Mutations in a nanobody designed against ribosomal protein bL9

The target was the bacterial large ribosomal subunit protein bL9.

Target sequence: MKVILCENVPNLGEMGSTVKVAEGYARNYLLPRKMAVPAESDSAKQIEHEMRIIKRREEKHRAEMTELAKKIEALTIEFTMRAGEEDKLFGSVTAAQIAEGLAEKGYQVDRKNIHIEEPIRTLGIFTVPAKLAKGVEANIKVWVKKLEEEATE

Starting nanobody, numbered sequentially rather than by an antibody scheme: QVQLQESGGGTVQPGGSLKLSCSAAPELTFSTRILGWFRQAPGQEREFVAGIFKSDDSTYYADSVKGRFTISRDNAMNAVYLQMNSVKAEDTAVYYCAADSRSSMILSHRYWAYWGQGTQVTVSS

Modelled complex:
Amino acid sequence: MKVILCENVPNLGEMGSTVKVAEGYARNYLLPRKMAVPAESDSAKQIEHEMRIIKRREEKHRAEMTELAKKIEALTIEFTMRAGEEDKLFGSVTAAQIAEGLAEKGYQVDRKNIHIEEPIRTLGIFTVPAKLAKGVEANIKVWVKKLEEEATE
Amino acid sequence: QVQLQESGGGTVQPGGSLKLSCSAAPELTFSTRILGWFRQAPGQEREFVAGIFKSDDSTYYADSVKGRFTISRDNAMNAVYLQMNSVKAEDTAVYYCAADSRSSMILSHRYWAYWGQGTQVTVSS
């Protein structure tokens, strides 16, 4: 029996896919739980329409995020921090601080999508990936500069 | 064992220009590495001058040289350059070429894996 899945079903398929299953499995499990509909039904046509709309919205969002990524990659987010011996910071630059720096430039990126692989604990220019959407990342340039104190007598 | 080779050093008058070059054998591929120029004046620590990233060729400069020096690379020639314009007496130093495989550019010289022997630049009237 051919059915169209209404949700992702482990070991069977993804939402919107057409799969061939045993009639008993469809009639006693998938159909009653609304996990699938018969492939040649009016409900199947509605699901295919809805999946097309969802896919189109995803593609538009991804395209918008790709353009955003280009704008973010043109930036350098600067931090001026105190550094000790060998240009080592007394702390580190965090994903929260990077997100705040982006927000000051007008860009909203959730800190949980900013991935610092190794702690930023030295002066330098660091490349930090941020996930903006499925398949879209921006490599943020983060420049950690030394805080220069005023000259004293 | 030195793996990078600088050239183009010499004496130049204040306000003048000089172009430094650095290359390496093909086994040390510049296109997959960050590249940088450092300098060391007598009695000073080796300091960062300019750097260029491997993936997008973005460039970064020490504040003391920004607007006057330009770093560039030629991956086909396996080379990196430093164009020094409007030079000052303070630019007098031994200039070193450096390369590293990191994706981030740490300014401390001790984090860079490959170095040349240096080339002297002297700014004098």
């Amino acid at each position: 029996m051919k059915v169209i899945l209404c949700e992702n079903v482990p070991n069977l398929g993804e939402m919107g896919s057409t799969v061939k299953v045993a009639e008993g499995y469809a009639r006693n499990y998938l159909l009653p739980r609304k996990m699938a509909v018969p492939a040649e039904s009016d409900s199947a046509k509605q699901i295919e329409h809805e999946m097309r709309i969802i896919k189109r919205r995803e593609e538009k969002h991804r395209a918008e995020m790709t353009e955003l990524a280009k704008k973010i990659e043109a930036l350098t987010i600067e931090f001026t921090m105190r550094a000790g011996e060998e240009d080592k910071l007394f702390g580190s630059v965090t994903a929260a601080q990077i997100a705040e720096g982006l927000a000051e430039k007008g860009y909203q990126v959730d800190r949980k999508n900013i991935h610092i692989e190794e702690p930023i604990r030295t002066l330098g220019i660091f490349t930090v990936p941020a996930k903006l959407a499925k398949g879209v990342e921006a490599n943020i340039k983060v420049w950690v500069k030394k805080l220069e104190e005023e000259a004293t007598e | 064992q030195v793996q990078l080779q600088e050239s183009g050093g010499g004496t130049v008058q204040p306000g003048g220009s000089l172009k430094l070059s650095c290359s390496a054998a093909p086994e040390l591929t510049f296109s997959t590495r960050i590249l940088g120029w450092f300098r060391q004046a007598p009695g000073q620590e080796r300091e960062f001058v300019a750097g260029i990233f491997k993936s997008d060729d973005s460039t970064y400069y020490a504040d003391s040289v920004k607007g006057r020096f330009t770093i560039s690379r030629d991956n086909a020639m396996n080379a990196v350059y430093l164009q020094m314009n409007s030079v000052k007496a303070e630019d007098t130093a031994v200039y070193y070429c450096a390369a590293d495989s990191r994706s981030s550019m740490i300014l401390s010289h001790r984090y860079w894996a490959y170095w040349g022997q240096g080339t002297q630049v002297t700014v004098s009237s």

All structures and effects on binding described here were computed from models of the interface, and none was measured.

The first design carried Ser108Asn in the nanobody's CDR3, where the serine only grazed target Glu86 and Asp87. The substitution was predicted to enhance affinity for the target. Asn108 hydrogen-bonded to the backbone of target Glu86, and nanobody Ile106 gained packing against target Thr122. The longer polar side chain probably bridged a gap that serine could not. This design became the reference, the best so far and the basis for further mutations.

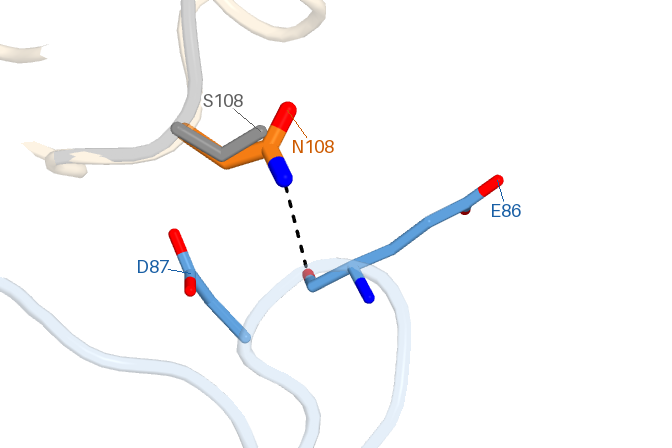
Ser108Asn beside target Glu86 and Asp87, with the old side chain in gray, the new one in orange and target residues in blue. Here and below, any dashes link polar atoms that lie close in one sampled model; the text follows the consensus of the predictions, so the two can differ.

Ile106Pro/Asn108Phe replaced both that asparagine and the CDR3 isoleucine resting on target Thr122 and Phe126. The variant's engagement with the target was predicted to fade. Phe108 lay against target Glu86 and Asp87 and bonded to the latter through its backbone, but Pro106 made little contact. Although nanobody Tyr111 gained contacts, Ser104 and Leu107 lost their hydrogen bonds to the target backbone. Proline may have distorted the loop, but its effect could not be separated from that of phenylalanine.

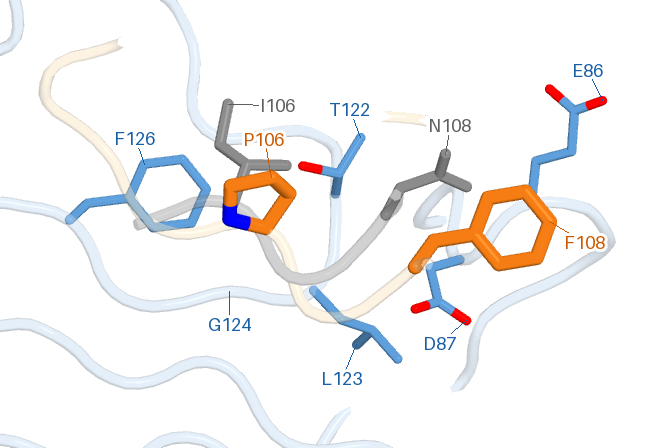
Ile106Pro/Asn108Phe with target Glu86, Asp87, Thr122 and Phe126.

Ile106Asn changed only the isoleucine that contacted target Thr122 and Phe126. The modelled interaction between the target and this variant suffered. Asn106 formed a hydrogen bond to Thr122 but no longer packed against Phe126, suggesting that a polar contact was a poor exchange for covering the target's aromatic ring. Ile106 was retained.

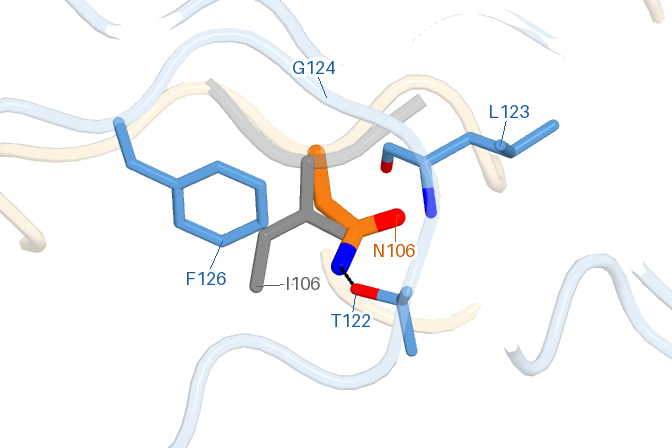
Ile106Asn with target Thr122, Leu123, Gly124 and Phe126.

Ser58Thr/Asn108Leu altered a CDR2 serine at the fringe of target Lys141 and the asparagine bonded to target Glu86. The double substitution greatly reduced predicted affinity. Thr58 remained peripheral, Leu108 packed against Glu86 without the hydrogen bond, and nanobody Leu107 lost its packing on target Leu123. A hydrophobic side chain plausibly suited the acidic target loop poorly, although the threonine may have shared responsibility.

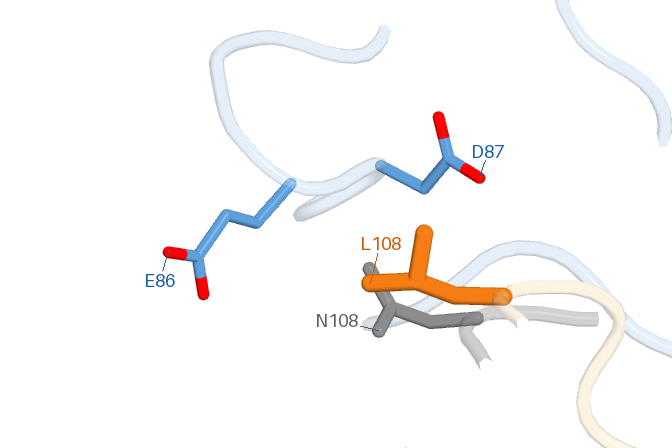
The Asn108Leu mutation beside target Glu86 and Asp87.

Ile106Leu/Leu107Phe changed adjacent CDR3 residues. Ile106 contacted target Thr122 and Phe126, while Leu107 lay against target Leu123 and Gly124 and shared a backbone hydrogen bond with Leu123. The variant's engagement was expected to fade sharply. It could not be placed reliably on the target, so its contacts were unknown. Both replacements were hydrophobic, which suggested that shape or size also mattered at one or both positions.

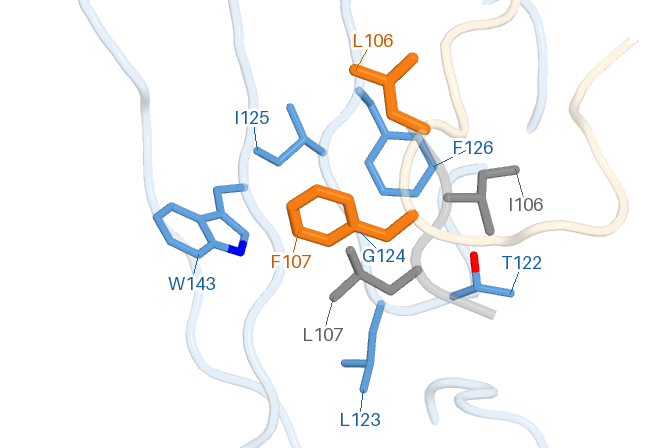
Ile106Leu/Leu107Phe with target Thr122 through Phe126 and Trp143.

Leu107Ser put a small polar residue in place of the leucine lying on target Leu123 and Gly124. The predicted interaction suffered severely, and no dependable binding orientation emerged. Serine could in principle make the same backbone hydrogen bond, so the loss pointed to the leucine side chain, whose packing may have held this stretch of CDR3 in position.

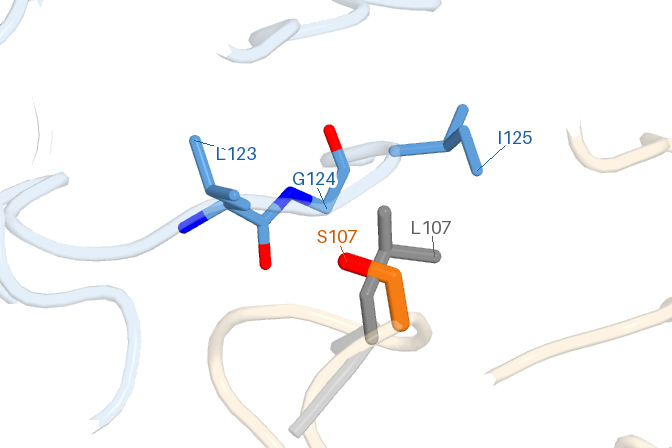
Leu107Ser, superimposed on the reference pose, with target Leu123, Gly124 and Ile125.

Tyr60Thr changed a CDR2 tyrosine that hydrogen-bonded to target Thr76 and packed against target Ile125 and Trp143. The substitution was computed to reduce affinity greatly. The arrangement of the complex became uncertain. Threonine also carries a hydroxyl group, but it was probably too short to reach Thr76 or cover the hydrophobic surface beneath the ring. The reference still carried only Ser108Asn.

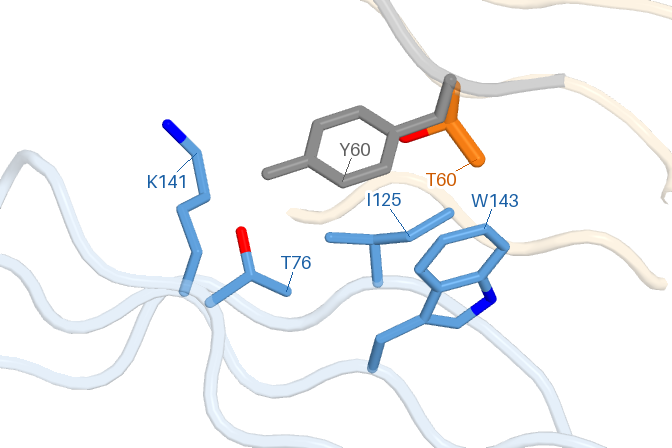
Tyr60Thr, superimposed on the reference pose, with target Thr76, Ile125, Lys141 and Trp143.

Ser58Ala/Asn108Arg replaced the serine that brushed target Lys141 and the asparagine bonded to the backbone of target Glu86. The variant's engagement was predicted to intensify. Ala58 remained marginal, whereas Arg108 packed against target Glu86 and Asp87 and formed a salt bridge with Glu86. Nanobody Arg110 gained a salt bridge to the same glutamate. Positive charge facing an acidic loop was the likeliest explanation, though a contribution from alanine could not be excluded. Both mutations entered the reference.

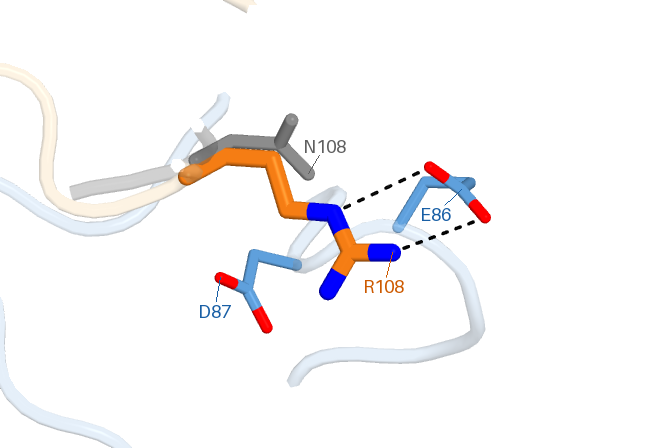
The Asn108Arg mutation beside target Glu86 and Asp87.

Ser104Thr/Arg108Pro changed that arginine together with a CDR3 serine that touched target Phe126 and hydrogen-bonded to the backbone of target Thr127. The modelled interaction suffered heavily. Thr104 kept the packing but lost the bond, and Pro108 contacted target Leu123 instead of the acidic pair. Nanobody Ile106 also lost contact with target Thr122, while Arg110 gained a bond to the backbone of target Glu86. The missing salt bridge, the added branch at 104 and a more constrained loop could each have contributed.

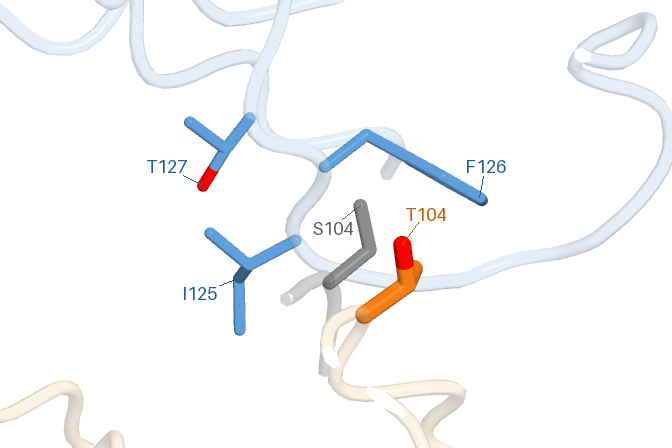
The Ser104Thr mutation with target Ile125, Phe126 and Thr127.

Ser104Asn alone replaced the same serine beside target Phe126 and Thr127. The substitution was roughly neutral with respect to predicted affinity. Asn104 reproduced both the packing and the hydrogen bond, although neighboring nanobody Ser103 lost its backbone bond to target Thr127. Asparagine appeared to be an adequate stand-in for serine, and the reference was left unchanged.

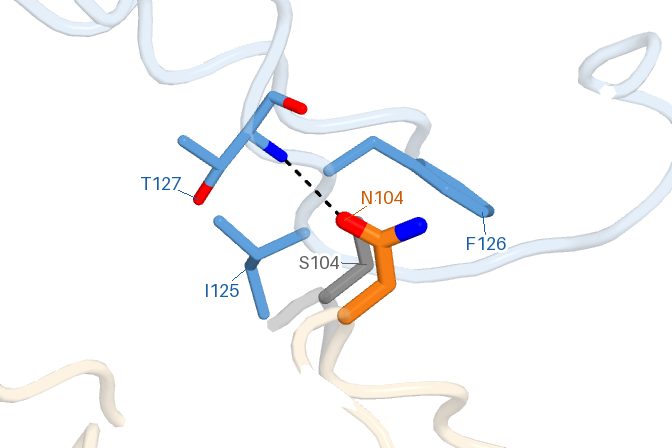
Ser104Asn with target Ile125, Phe126 and Thr127.

Tyr60Asn replaced the CDR2 tyrosine, which in this reference bonded to target Thr76 and packed against Thr76, Ile125, Lys141 and Trp143. The variant's expected engagement faded sharply, and its position on the target could not be established. As with threonine, a short polar side chain apparently could not replace a broad ring spanning several target residues.

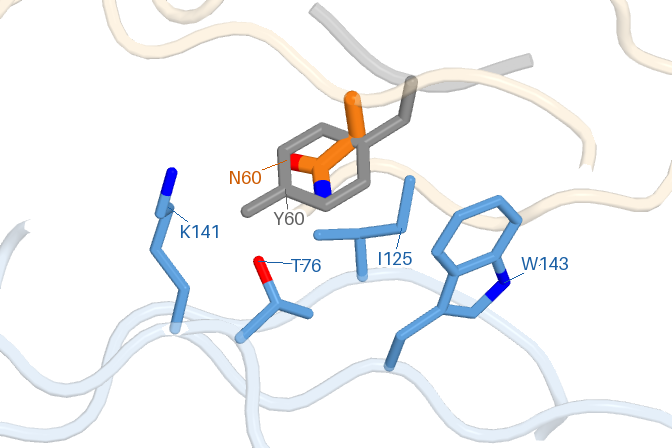
Tyr60Asn with target Thr76, Ile125, Lys141 and Trp143.

Phe53Pro/Tyr60Ile exchanged that tyrosine and a second CDR2 aromatic residue, which rested on target Ile125 and Lys141. The computed interaction suffered greatly, leaving no trustworthy model of the contacts. Hydrophobicity alone may have been insufficient at position 60, but proline also removed a ring and could have reshaped CDR2, so neither mutation could be singled out.

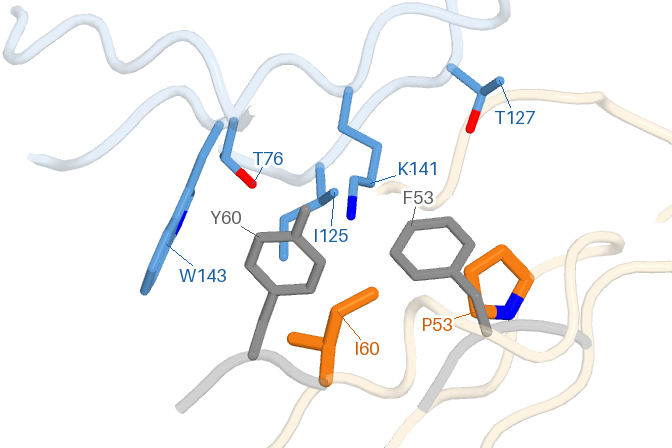
Phe53Pro/Tyr60Ile with target Thr76, Ile125, Thr127, Lys141 and Trp143.

Ser104Asn/Met105Ile altered the serine beside target Phe126 and Thr127 and the next CDR3 residue, a methionine that packed against target Ile125 and paired with its backbone. The double substitution was predicted to enhance affinity. Both new residues kept their predecessors' contacts, and nanobody Ser103 again lost its bond to target Thr127. Because Ser104Asn alone had been neutral, the gain pointed to Met105Ile, by itself or in combination. The contacts did not explain it, although the less flexible isoleucine may have steadied the extended backbone. This design became the reference.

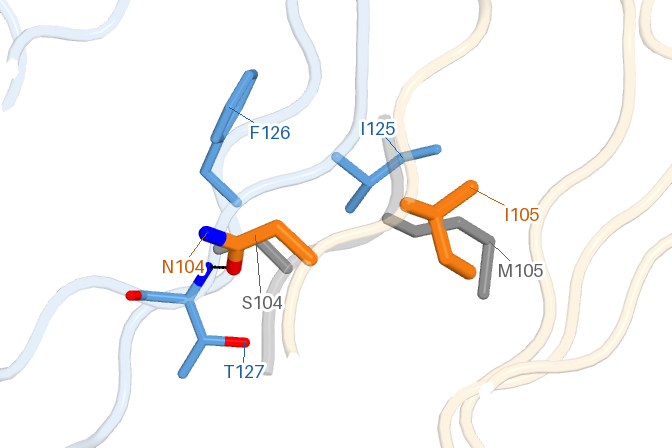
Ser104Asn/Met105Ile with target Ile125, Phe126 and Thr127.

Arg108Gly replaced the arginine that lay against target Glu86 and Asp87 and formed a salt bridge with Glu86. The variant's engagement was predicted to fade. Gly108 bonded to Asp87 through its backbone and nanobody Tyr111 bonded to the backbone of Glu86, while nanobody Ile106 lost its packing on target Thr122. The new bonds apparently did not make up for the charge and contact surface of arginine, and glycine may also have loosened the loop.

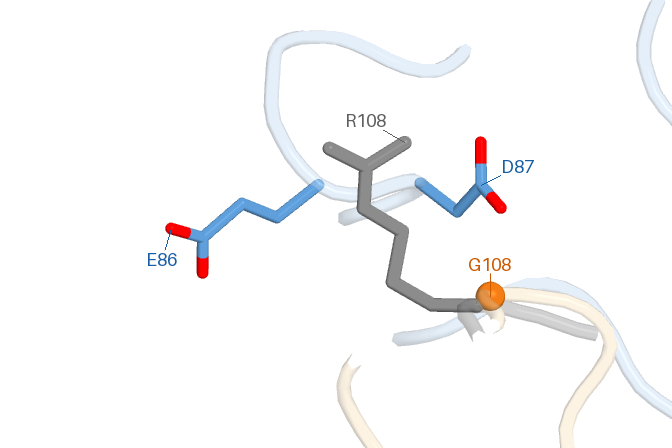
Arg108Gly beside target Glu86 and Asp87.

Asn104Ser/Arg108Asn returned two positions to earlier residues, one facing target Phe126 and Thr127 and the other target Glu86 and Asp87. The modelled interaction suffered. Ser104 kept the local contacts and nanobody Ser103 regained its bond, but Asn108 offered only a hydrogen bond to the Glu86 backbone. Salt bridges from nanobody Arg110 to target Glu86 and from framework Asp63 to target Lys145 disappeared, as did packing of nanobody Tyr60 on target Lys141. Since serine and asparagine had performed alike at 104, losing arginine was the more probable cause.

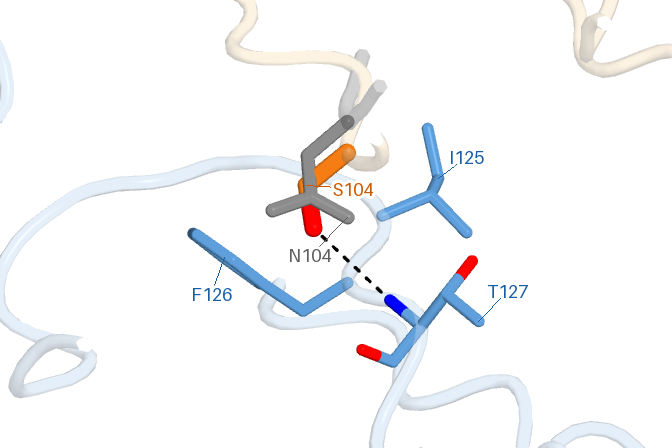
The Asn104Ser mutation with target Ile125, Phe126 and Thr127.

Phe53Asn changed only the CDR2 phenylalanine resting on target Ile125 and Lys141. The substitution greatly reduced computed affinity. Asn53 scarcely reached target Thr127 and Lys141, and nanobody Tyr60 lost its hydrogen bond to target Thr76 along with its packing on Thr76 and Lys141. The phenyl ring therefore seemed both to supply contact of its own and to help position the tyrosine.

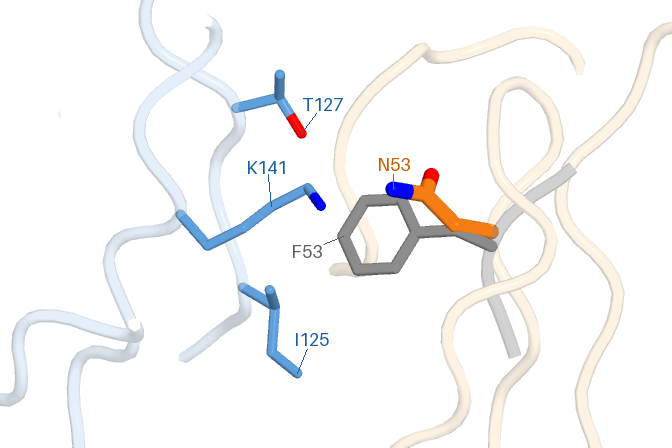
Phe53Asn with target Ile125, Thr127 and Lys141.

Ile105Val shortened by one carbon the CDR3 residue that packed against target Ile125 and paired with its backbone. The variant's predicted engagement faded sharply. Val105 kept both interactions, and the only contact lost was between nanobody Tyr60 and target Lys141, which hardly accounted for so large an effect. Valine is beta-branched like isoleucine, so backbone preference alone could not explain the results at this position, and side-chain volume probably mattered as well.

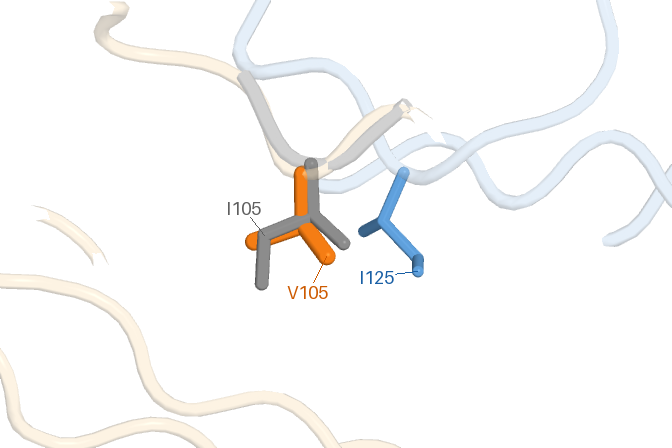
Ile105Val beside target Ile125.

The best design overall was thus the reference carrying Ser58Ala/Ser104Asn/Met105Ile/Ser108Arg relative to the starting nanobody. It was predicted to bind far better than the start, and its interface was modelled with confidence.

Final sequence: QVQLQESGGGTVQPGGSLKLSCSAAPELTFSTRILGWFRQAPGQEREFVAGIFKSDDATYYADSVKGRFTISRDNAMNAVYLQMNSVKAEDTAVYYCAADSRSNIILRHRYWAYWGQGTQVTVSS

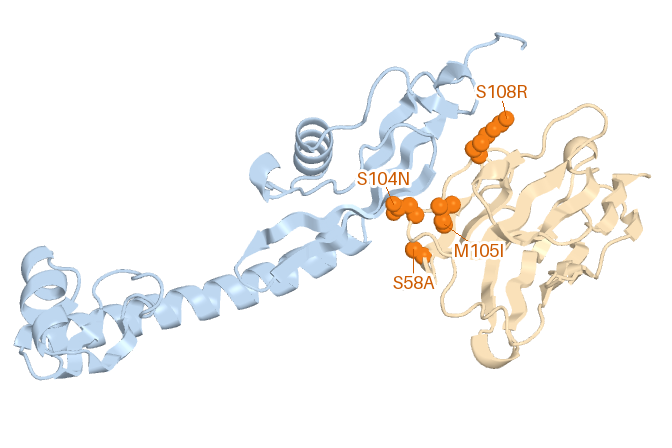
The final complex, with the target in pale blue, the nanobody in pale orange and the side chains that differ from the start as orange spheres.

The predictions favored a binder that laid CDR3 along target residues 122 to 127, with backbone hydrogen bonds from nanobody positions 105 and 107 and closely fitted aliphatic side chains at Ile105, Ile106 and Leu107. Serine or asparagine served at 104, each bonding to the backbone of target Thr127. In CDR2, the aromatic rings of Phe53 and Tyr60 covered the surface around target Ile125 and Lys141, with the tyrosine also bonding to target Thr76. Complementary charges surrounded this core: nanobody Arg108 and Arg110 paired with target Glu86, while nanobody Asp56 and Asp63 paired with target Lys141 and Lys145, although of these four positions only 108 was varied.

The predictions argued against small polar residues in place of Phe53, Tyr60, Ile106 or Leu107, against valine at 105 and against glycine at 108. Designs with proline in the binding loops or a bulky hydrophobic residue at 108 also fared poorly, though those mutations were seen only in combination with others.